A nanobody against a bacterial response regulatory domain-containing protein

The surface that the nanobody covers on this bacterial response regulatory domain-containing protein is made of several loops and the helices beside them. It offers nonpolar side chains, exposed backbone groups and a few charges. Every structure and every effect on binding described here comes from computational prediction, not from measurement.

Target sequence: MEKKQAPLHALVLDADPALSRRVAHSLSEKDYMVVTASSKEEALNMLKAQSIQLAVLGNPTKDGSCFDLLKDFVKTSPLTSLILISDAPGKEIHEKAEGFGILGHVSRSYSPEEIQKLLEKFERINQLL

Starting nanobody sequence: QVQLVESGGGLVQPGGSLRLSCAASGFTLGIARAAWFRQAPGKEREGVSWLWGNGGLTTYVDSVKDRFTISRHNANNTVYLQMNMLKPEDTAIYYCAADDPSALYNPNTNGAYWGQGTQVTVSS

Computed backbone of the complex, before any changes:
């Protein structure tokens, strides 16, 4: 019998609940334990209260930007792996997120295929492979 | 008790070198993830370099690439940042962050920690 590691915990944050549900579903199919947050404050409280290894961060409000989350997330949990949900150009994402060590990004139209390579990178970083 | 302690900061002339240390107690860094962040006066804390897991994968922000090297020395449970070709723009308080690998298997705790910081000043 192979020794099974405890499930990884992921947090999904976007103001659009349909988008959050699509991302959360993809992660659950990969055996992640997923919590969803609908606000920055709720997400930061979750990070303080429990071990979250992966955060998939979209817009915190209808008018807000995922980039507005990075400073506080890194300060609260500096080694939680981050994936952004953003339609910003790749150059802008690099310039705004480089100092926060993100794994990469997926589009707001989101499909499960977009996250696959990022999850493989995440799992290698956590030495799960 | 988990604790991270930075040391090795100081005053150095432009072009000089410093080696920062981040010593961990209360857990083993051998499989931990670690990072260095810095905060310059009047600026937000920003990441500098990451050491990702036991495989030793490293990443750097563009402004320090090829000048700074992050490394781990398991015998003394310490993460280092070797900083070469230092510039006045590198002046900042440098902070170490690491996670406790045992907390990755305990969902009821946040396993990430910060050190208290060490000052680096690059000035003629």

Residues are numbered sequentially along each chain, not by an antibody numbering scheme. In the starting model, the binder's CDR1 and CDR3 loops meet target Pro78 and Leu79, CDR2 faces target Gly99 to Gly101 and Ile125, and CDR3 also runs past target Ser51. The framework contributes too, including a salt bridge from binder Glu44 to target Lys71. Each variant is made from the best design so far and compared with it.

The first variant changes arginine 33 to lysine, tryptophan 52 to tyrosine and asparagine 110 to leucine, and is expected to reduce affinity. Originally, binder Arg33 lies against target Leu79 and hydrogen bonds to its backbone, Trp52 rests on target Ile125, and Asn110 hydrogen bonds to the backbone of target Leu47. The variant cannot be placed reliably, so its contacts are unknown. Lysine has fewer hydrogen bond donors, tyrosine a smaller ring and leucine no polar group, and any of these could matter. The starting design is kept.

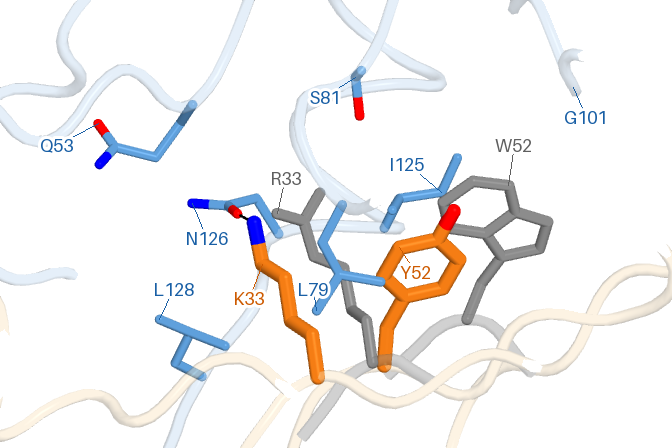
Arginine 33 to lysine and tryptophan 52 to tyrosine near target Leu79, Ile125 and Asn126, with old side chains in gray, new ones in orange and target residues in blue. Each close-up shows one of several predicted models, with close polar atoms joined by dashes; some don't hold up in repeat predictions, and the text doesn't count them.

Changing aspartate 99 to glutamate and threonine 109 to alanine in CDR3 is predicted to be neutral. Binder Glu99 lies against target Leu79 as the aspartate did, while Ala109 only grazes target Ser51, where the threonine made a backbone hydrogen bond. That bond appears dispensable here. Neither change is carried forward.

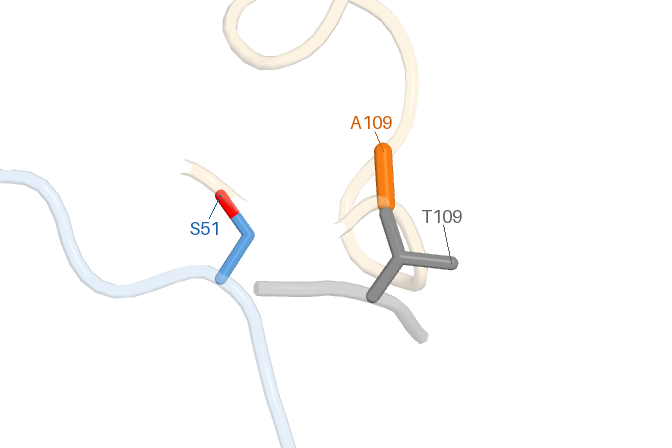
Threonine 109 to alanine beside target Ser51.

With alanine 34 to proline, tryptophan 52 to leucine and alanine 98 to glycine, affinity is expected to fall sharply. Both binder alanines had only marginal contact with target Leu79, and Trp52 covered target Ile125. No dependable binding arrangement emerges. Leucine offers less surface than tryptophan, but proline and glycine could also disturb the backbone at the bases of CDR1 and CDR3. The variant is discarded.

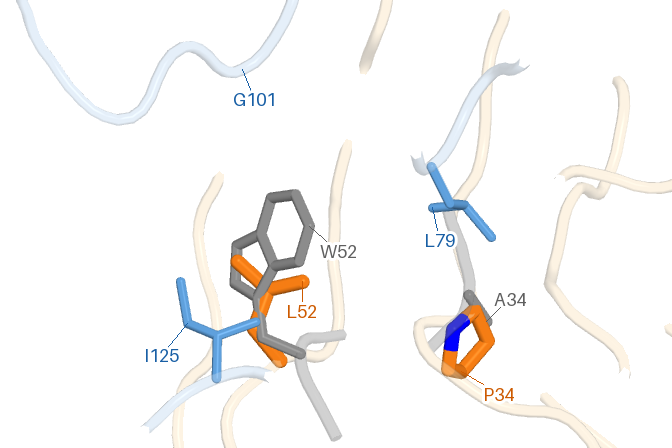
Tryptophan 52 to leucine and alanine 34 to proline, laid onto the earlier design's pose, with target Leu79, Gly101 and Ile125.

Alanine 97 to glycine together with tyrosine 105 to tryptophan is predicted to be strongly deleterious. Binder Ala97 sat against target Pro78, whereas Tyr105 just brushed target Ala6. The variant's position on the target is uncertain. Losing a well-placed methyl group or adding bulk to CDR3 could be responsible, and both changes are dropped.

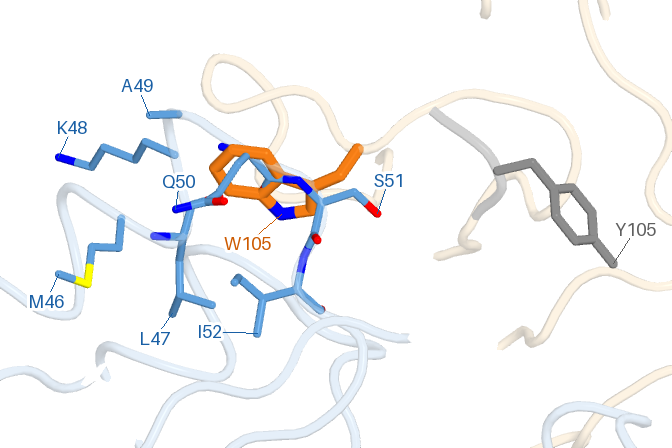
Tyrosine 105 to tryptophan, laid onto the earlier design's pose, near target Met46 to Ile52.

The next variant, tryptophan 50 to isoleucine with proline 107 to threonine, is expected to reduce affinity greatly. Binder Trp50 had covered target Gly99, Phe100 and Gly101, and Pro107 had touched target His9 while forming a backbone hydrogen bond with target Ser51. The prediction settles on no trustworthy complex. The pair gives up both a broad ring and a constraint on the loop, so the starting design stands.

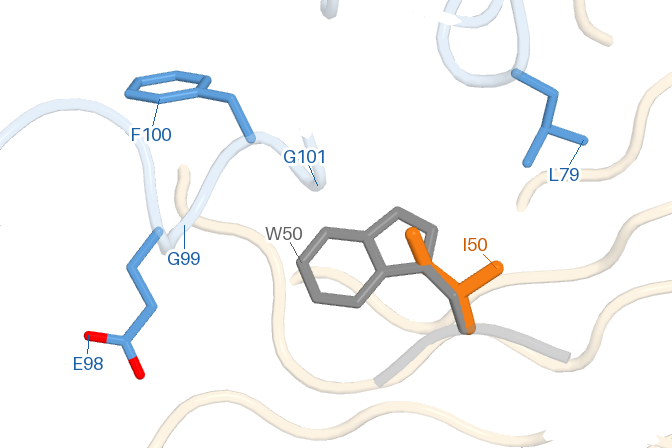
Tryptophan 50 to isoleucine, laid onto the earlier design's pose, facing target Gly99, Phe100 and Gly101.

Tryptophan 50 to glutamine, made alone, is predicted to be strongly deleterious. The variant has no reliable placement, and here the loss belongs to a single position. Glycines leave the target's backbone exposed, so its Gly99 to Gly101 loop probably suits a wide, flat ring, which neither glutamine nor isoleucine supplies. The tryptophan stays.

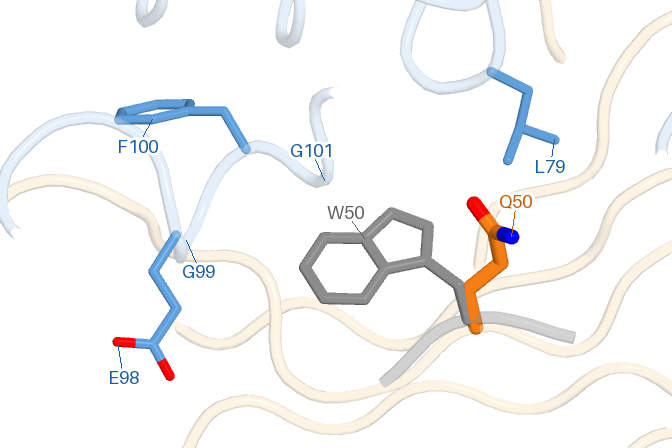
Tryptophan 50 to glutamine, laid onto the earlier design's pose, facing target Glu98 to Gly101.

Glycine 56 to valine, in CDR2, is expected to enhance affinity. Neither residue contacts the target consistently, but hydrogen bonds appear elsewhere: binder Arg33 reaches target Asn126, and the backbones of binder Gly53 and Asn54 pair with those of target Ile125 and Gln127, respectively. Valine allows fewer backbone conformations than glycine and may hold CDR2 in a shape that fits the target's C-terminal end. This becomes the best design so far.

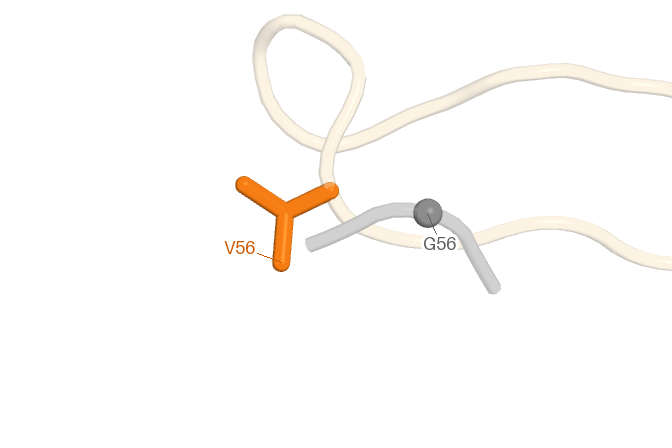
Glycine 56 to valine, with no target residue close enough to be drawn.

A variant combining aspartate 99 to glutamate, proline 101 to arginine, serine 102 to alanine and threonine 109 to glutamate is predicted to be beneficial. Binder Glu109 makes a backbone hydrogen bond with target Ser51, which Thr109 only skimmed in the preceding design. Position 99 loosens its contact with target Leu79, and positions 101 and 102 stay clear of the target. Binder Ala103 and Asn110 gain hydrogen bonds to target Ser51 and Ser77, respectively, while Asn54 loses its bond to target Gln127. CDR3 may be better seated, though no single change can be credited. All four are carried forward.

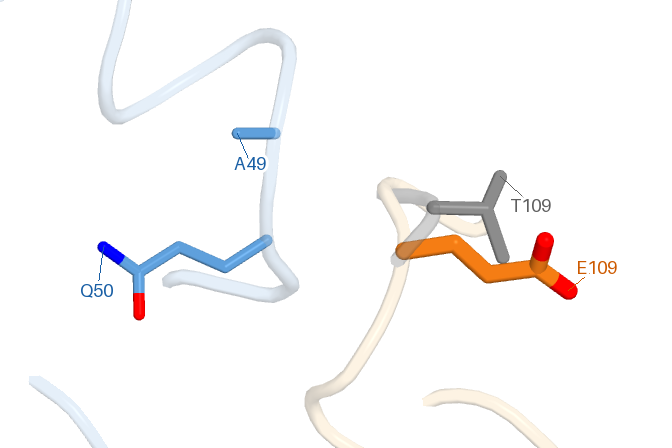
Threonine 109 to glutamate near target Ala49 and Gln50.

Glycine 53 to glutamate, alanine 98 to methionine, tyrosine 105 to proline and asparagine 106 to serine are together expected to reduce affinity substantially. Binder position 53 loses its backbone bond to target Ile125 and merely grazes target Asn126 and Leu128, perhaps because this turn has little room for a side chain. Met98 remains marginal at target Leu79. Binder Pro105 now meets target Ala6 and Ser106 bonds to the backbone of target Ser51, but the hydrogen bonds from binder Ala103 and Asn110 to the target serines disappear. The set is not kept.

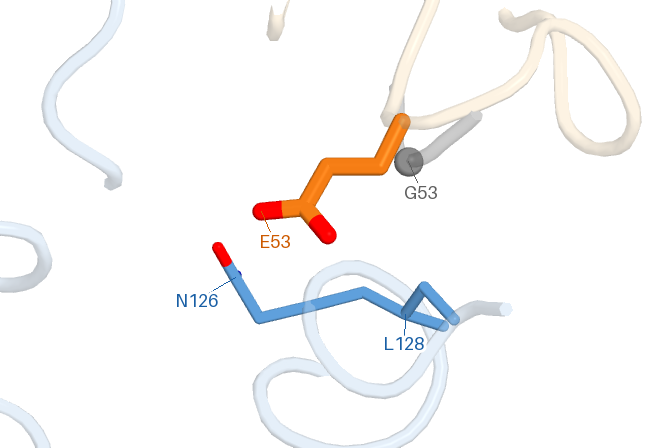
Glycine 53 to glutamate near target Asn126 and Leu128, with the old binder laid onto the new pose.

On its own, asparagine 108 to proline is predicted to be deleterious. The binder's asparagine lightly touched target Ala49 and Gln50, whereas the proline presses against Gln50 and makes a backbone hydrogen bond with target Ser51. Binder Pro107 also reaches target Ala6. However, binder Ala103 and Asn110 lose their bonds to target Ser51 and Ser77, suggesting that the local gain costs the rest of this loop its fit. The best design so far is unchanged.

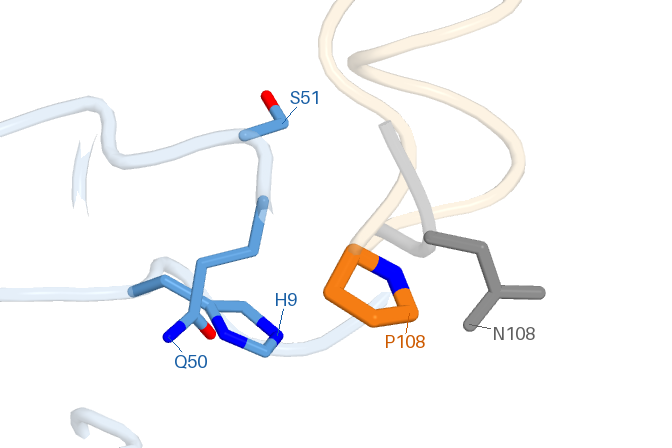
Asparagine 108 to proline with target His9, Gln50 and Ser51.

Leucine 57 to proline, asparagine 108 to proline and glycine 111 to alanine, taken together, are expected to enhance affinity. The binder shifts on the target. Its Pro57 gives up the leucine's contact with target Ile125, Pro108 only brushes target Ser51, and position 111 remains out of contact. Binder Arg33 now lies against target Ile125, and Asn54 hydrogen bonds to the backbone of target Arg124 and Ile125, while Ala103 and Asn110 lose bonds to target Ser51 and Leu47. All three changes restrict the backbone and may favor the shifted arrangement. The effect of Pro108 seems to depend on its companions, or is outweighed by them. This variant is now the best design so far.

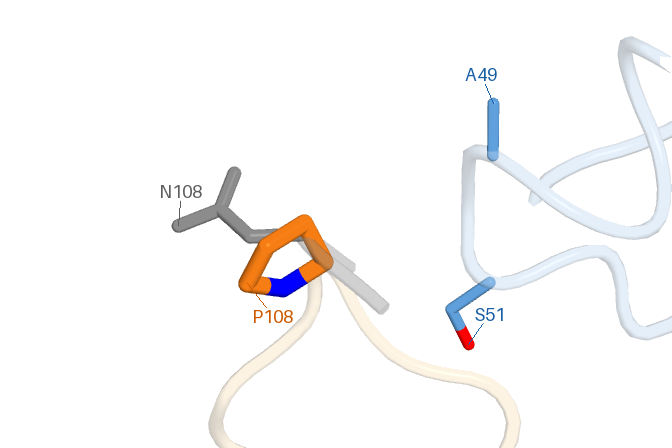
Asparagine 108 to proline near target Ala49 and Ser51.

For tryptophan 50 to tyrosine, glycine 55 to arginine and leucine 104 to valine, the prediction is strongly deleterious. Binder Tyr50 fails to keep the contact with target Gly99 to Gly101. Arg55 reaches target Leu128, where the glycine only skimmed target Arg124, but Val104 withdraws from Leu128 and just touches target Leu129. Binder Asn54 also loses its hydrogen bonds to the target backbone. Even a smaller aromatic ring may be insufficient at position 50, although the other changes could share the blame. None is retained.

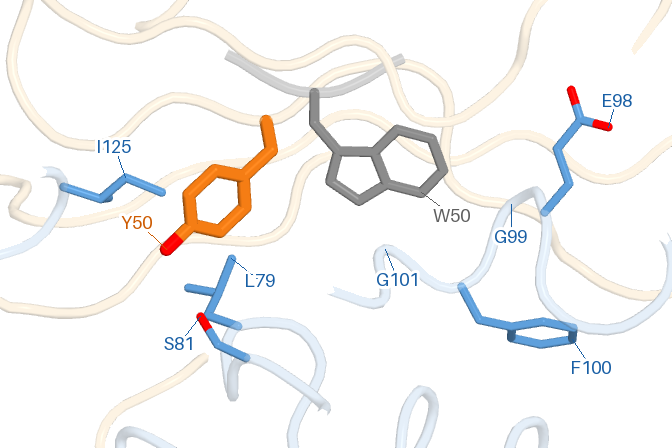
Tryptophan 50 to tyrosine with target Leu79, Glu98 to Gly101 and Ile125.

Changing glutamate 99 to glutamine and glutamate 109 to serine is predicted to be beneficial. Binder Gln99 touches target Leu79 more lightly than the glutamate did, and Ser109 turns a glancing contact with target Ser51 into a backbone hydrogen bond. Binder Pro108 also bonds to Ser51 and meets target Ala6. Binder Leu104 moves from target Leu128 to Asn126, and Arg101 loses its contacts with target Ile125 and Leu128. Removing negative charge beside uncharged target residues may let CDR3 settle more easily. Both changes are carried forward.

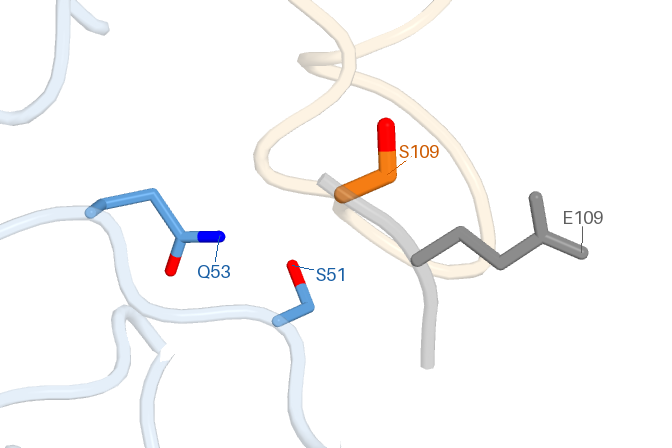
Glutamate 109 to serine near target Ser51 and Gln53, with the old binder laid onto the new pose.

Alanine 34 to phenylalanine with tyrosine 105 to leucine is expected to reduce affinity. Binder Phe34, despite its size, gets no more contact with target Leu79 than the alanine had. Leu105 abandons the tyrosine's contact with target Leu128 and barely reaches target Ala6. Binder Leu104 and Asn106 pick up contacts with those two target residues, but Asn54 and Asn110 lose backbone hydrogen bonds to target Arg124 and Ser51, which may account for the decline. The variant is set aside.

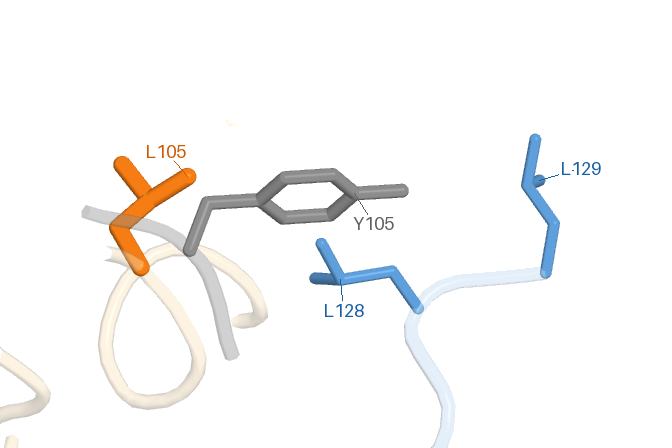
Tyrosine 105 to leucine near target Leu128 and Leu129.

Tryptophan 52 to methionine, as a single change, is expected to reduce affinity severely. The methionine lies against target Leu79 instead of Ile125. Binder Arg33 also loses Ile125, and Asn54 loses its hydrogen bonds with target Arg124. The large, rigid indole probably supports this whole part of the interface, a reading consistent with the tyrosine and leucine variants. The change is not adopted.

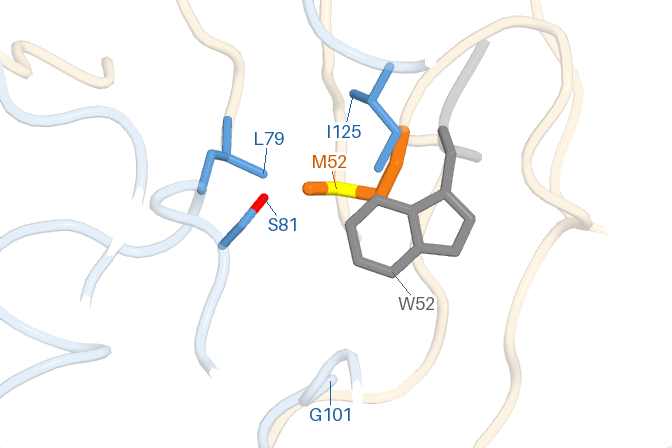
Tryptophan 52 to methionine with target Leu79, Ser81, Gly101 and Ile125.

The best design overall is the one produced by glutamate 99 to glutamine and glutamate 109 to serine. It differs from the start at binder Val56, Pro57, Gln99, Arg101, Ala102, Pro108, Ser109 and Ala111. Its interface is modelled with confidence, and it is expected to have much higher affinity than the starting design.

Final nanobody sequence: QVQLVESGGGLVQPGGSLRLSCAASGFTLGIARAAWFRQAPGKEREGVSWLWGNGVPTTYVDSVKDRFTISRHNANNTVYLQMNMLKPEDTAIYYCAAQDRAALYNPPSNAAYWGQGTQVTVSS

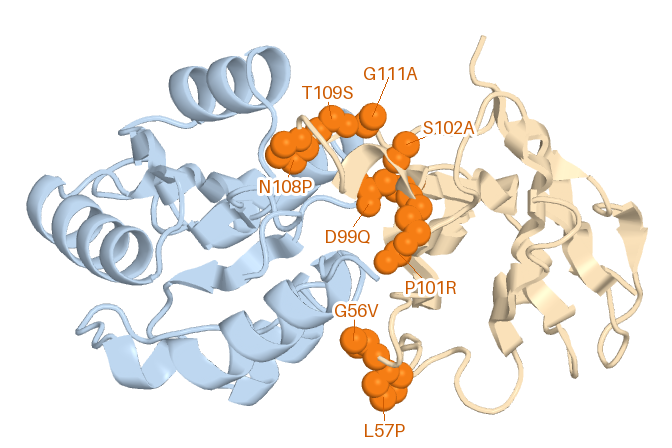
The whole final complex, with the target in pale blue, the binder in pale orange and the side chains that differ from the start as orange spheres.

The predictions favor tryptophan at binder position 50, over target Gly99 to Gly101, and at position 52, against target Ile125. Around the end of the target's last helix, they favor Arg33 bridging target Leu79, Ile125 and Asn126, and Asn54 hydrogen bonding to the backbone of target Arg124, Ile125 and Gln127. Valine suits binder position 56 and, in the final model, rests on target Lys121, Arg124 and Ile125. In CDR3, the favored design has uncharged residues at 99 and 109, Tyr105 against target Leu128, and a backbone from 108 to 110 that bonds to target Ser51. Small binder Ala97 and Ala112 join Trp114 around target Pro78. The framework contacts from binder Glu44 to target Lys71 and from binder Asp62 to target His94 persist, but were never varied.

The predictions argue most clearly against smaller side chains at binder positions 50 and 52. With less certainty, since the changes came in groups, they also disfavor replacing Ala34, Gly53, Ala97, Ala98 or Tyr105. Restricting loop flexibility can help, but a change that gains a local contact while costing hydrogen bonds elsewhere, as Pro108 does alone, may leave the design worse off.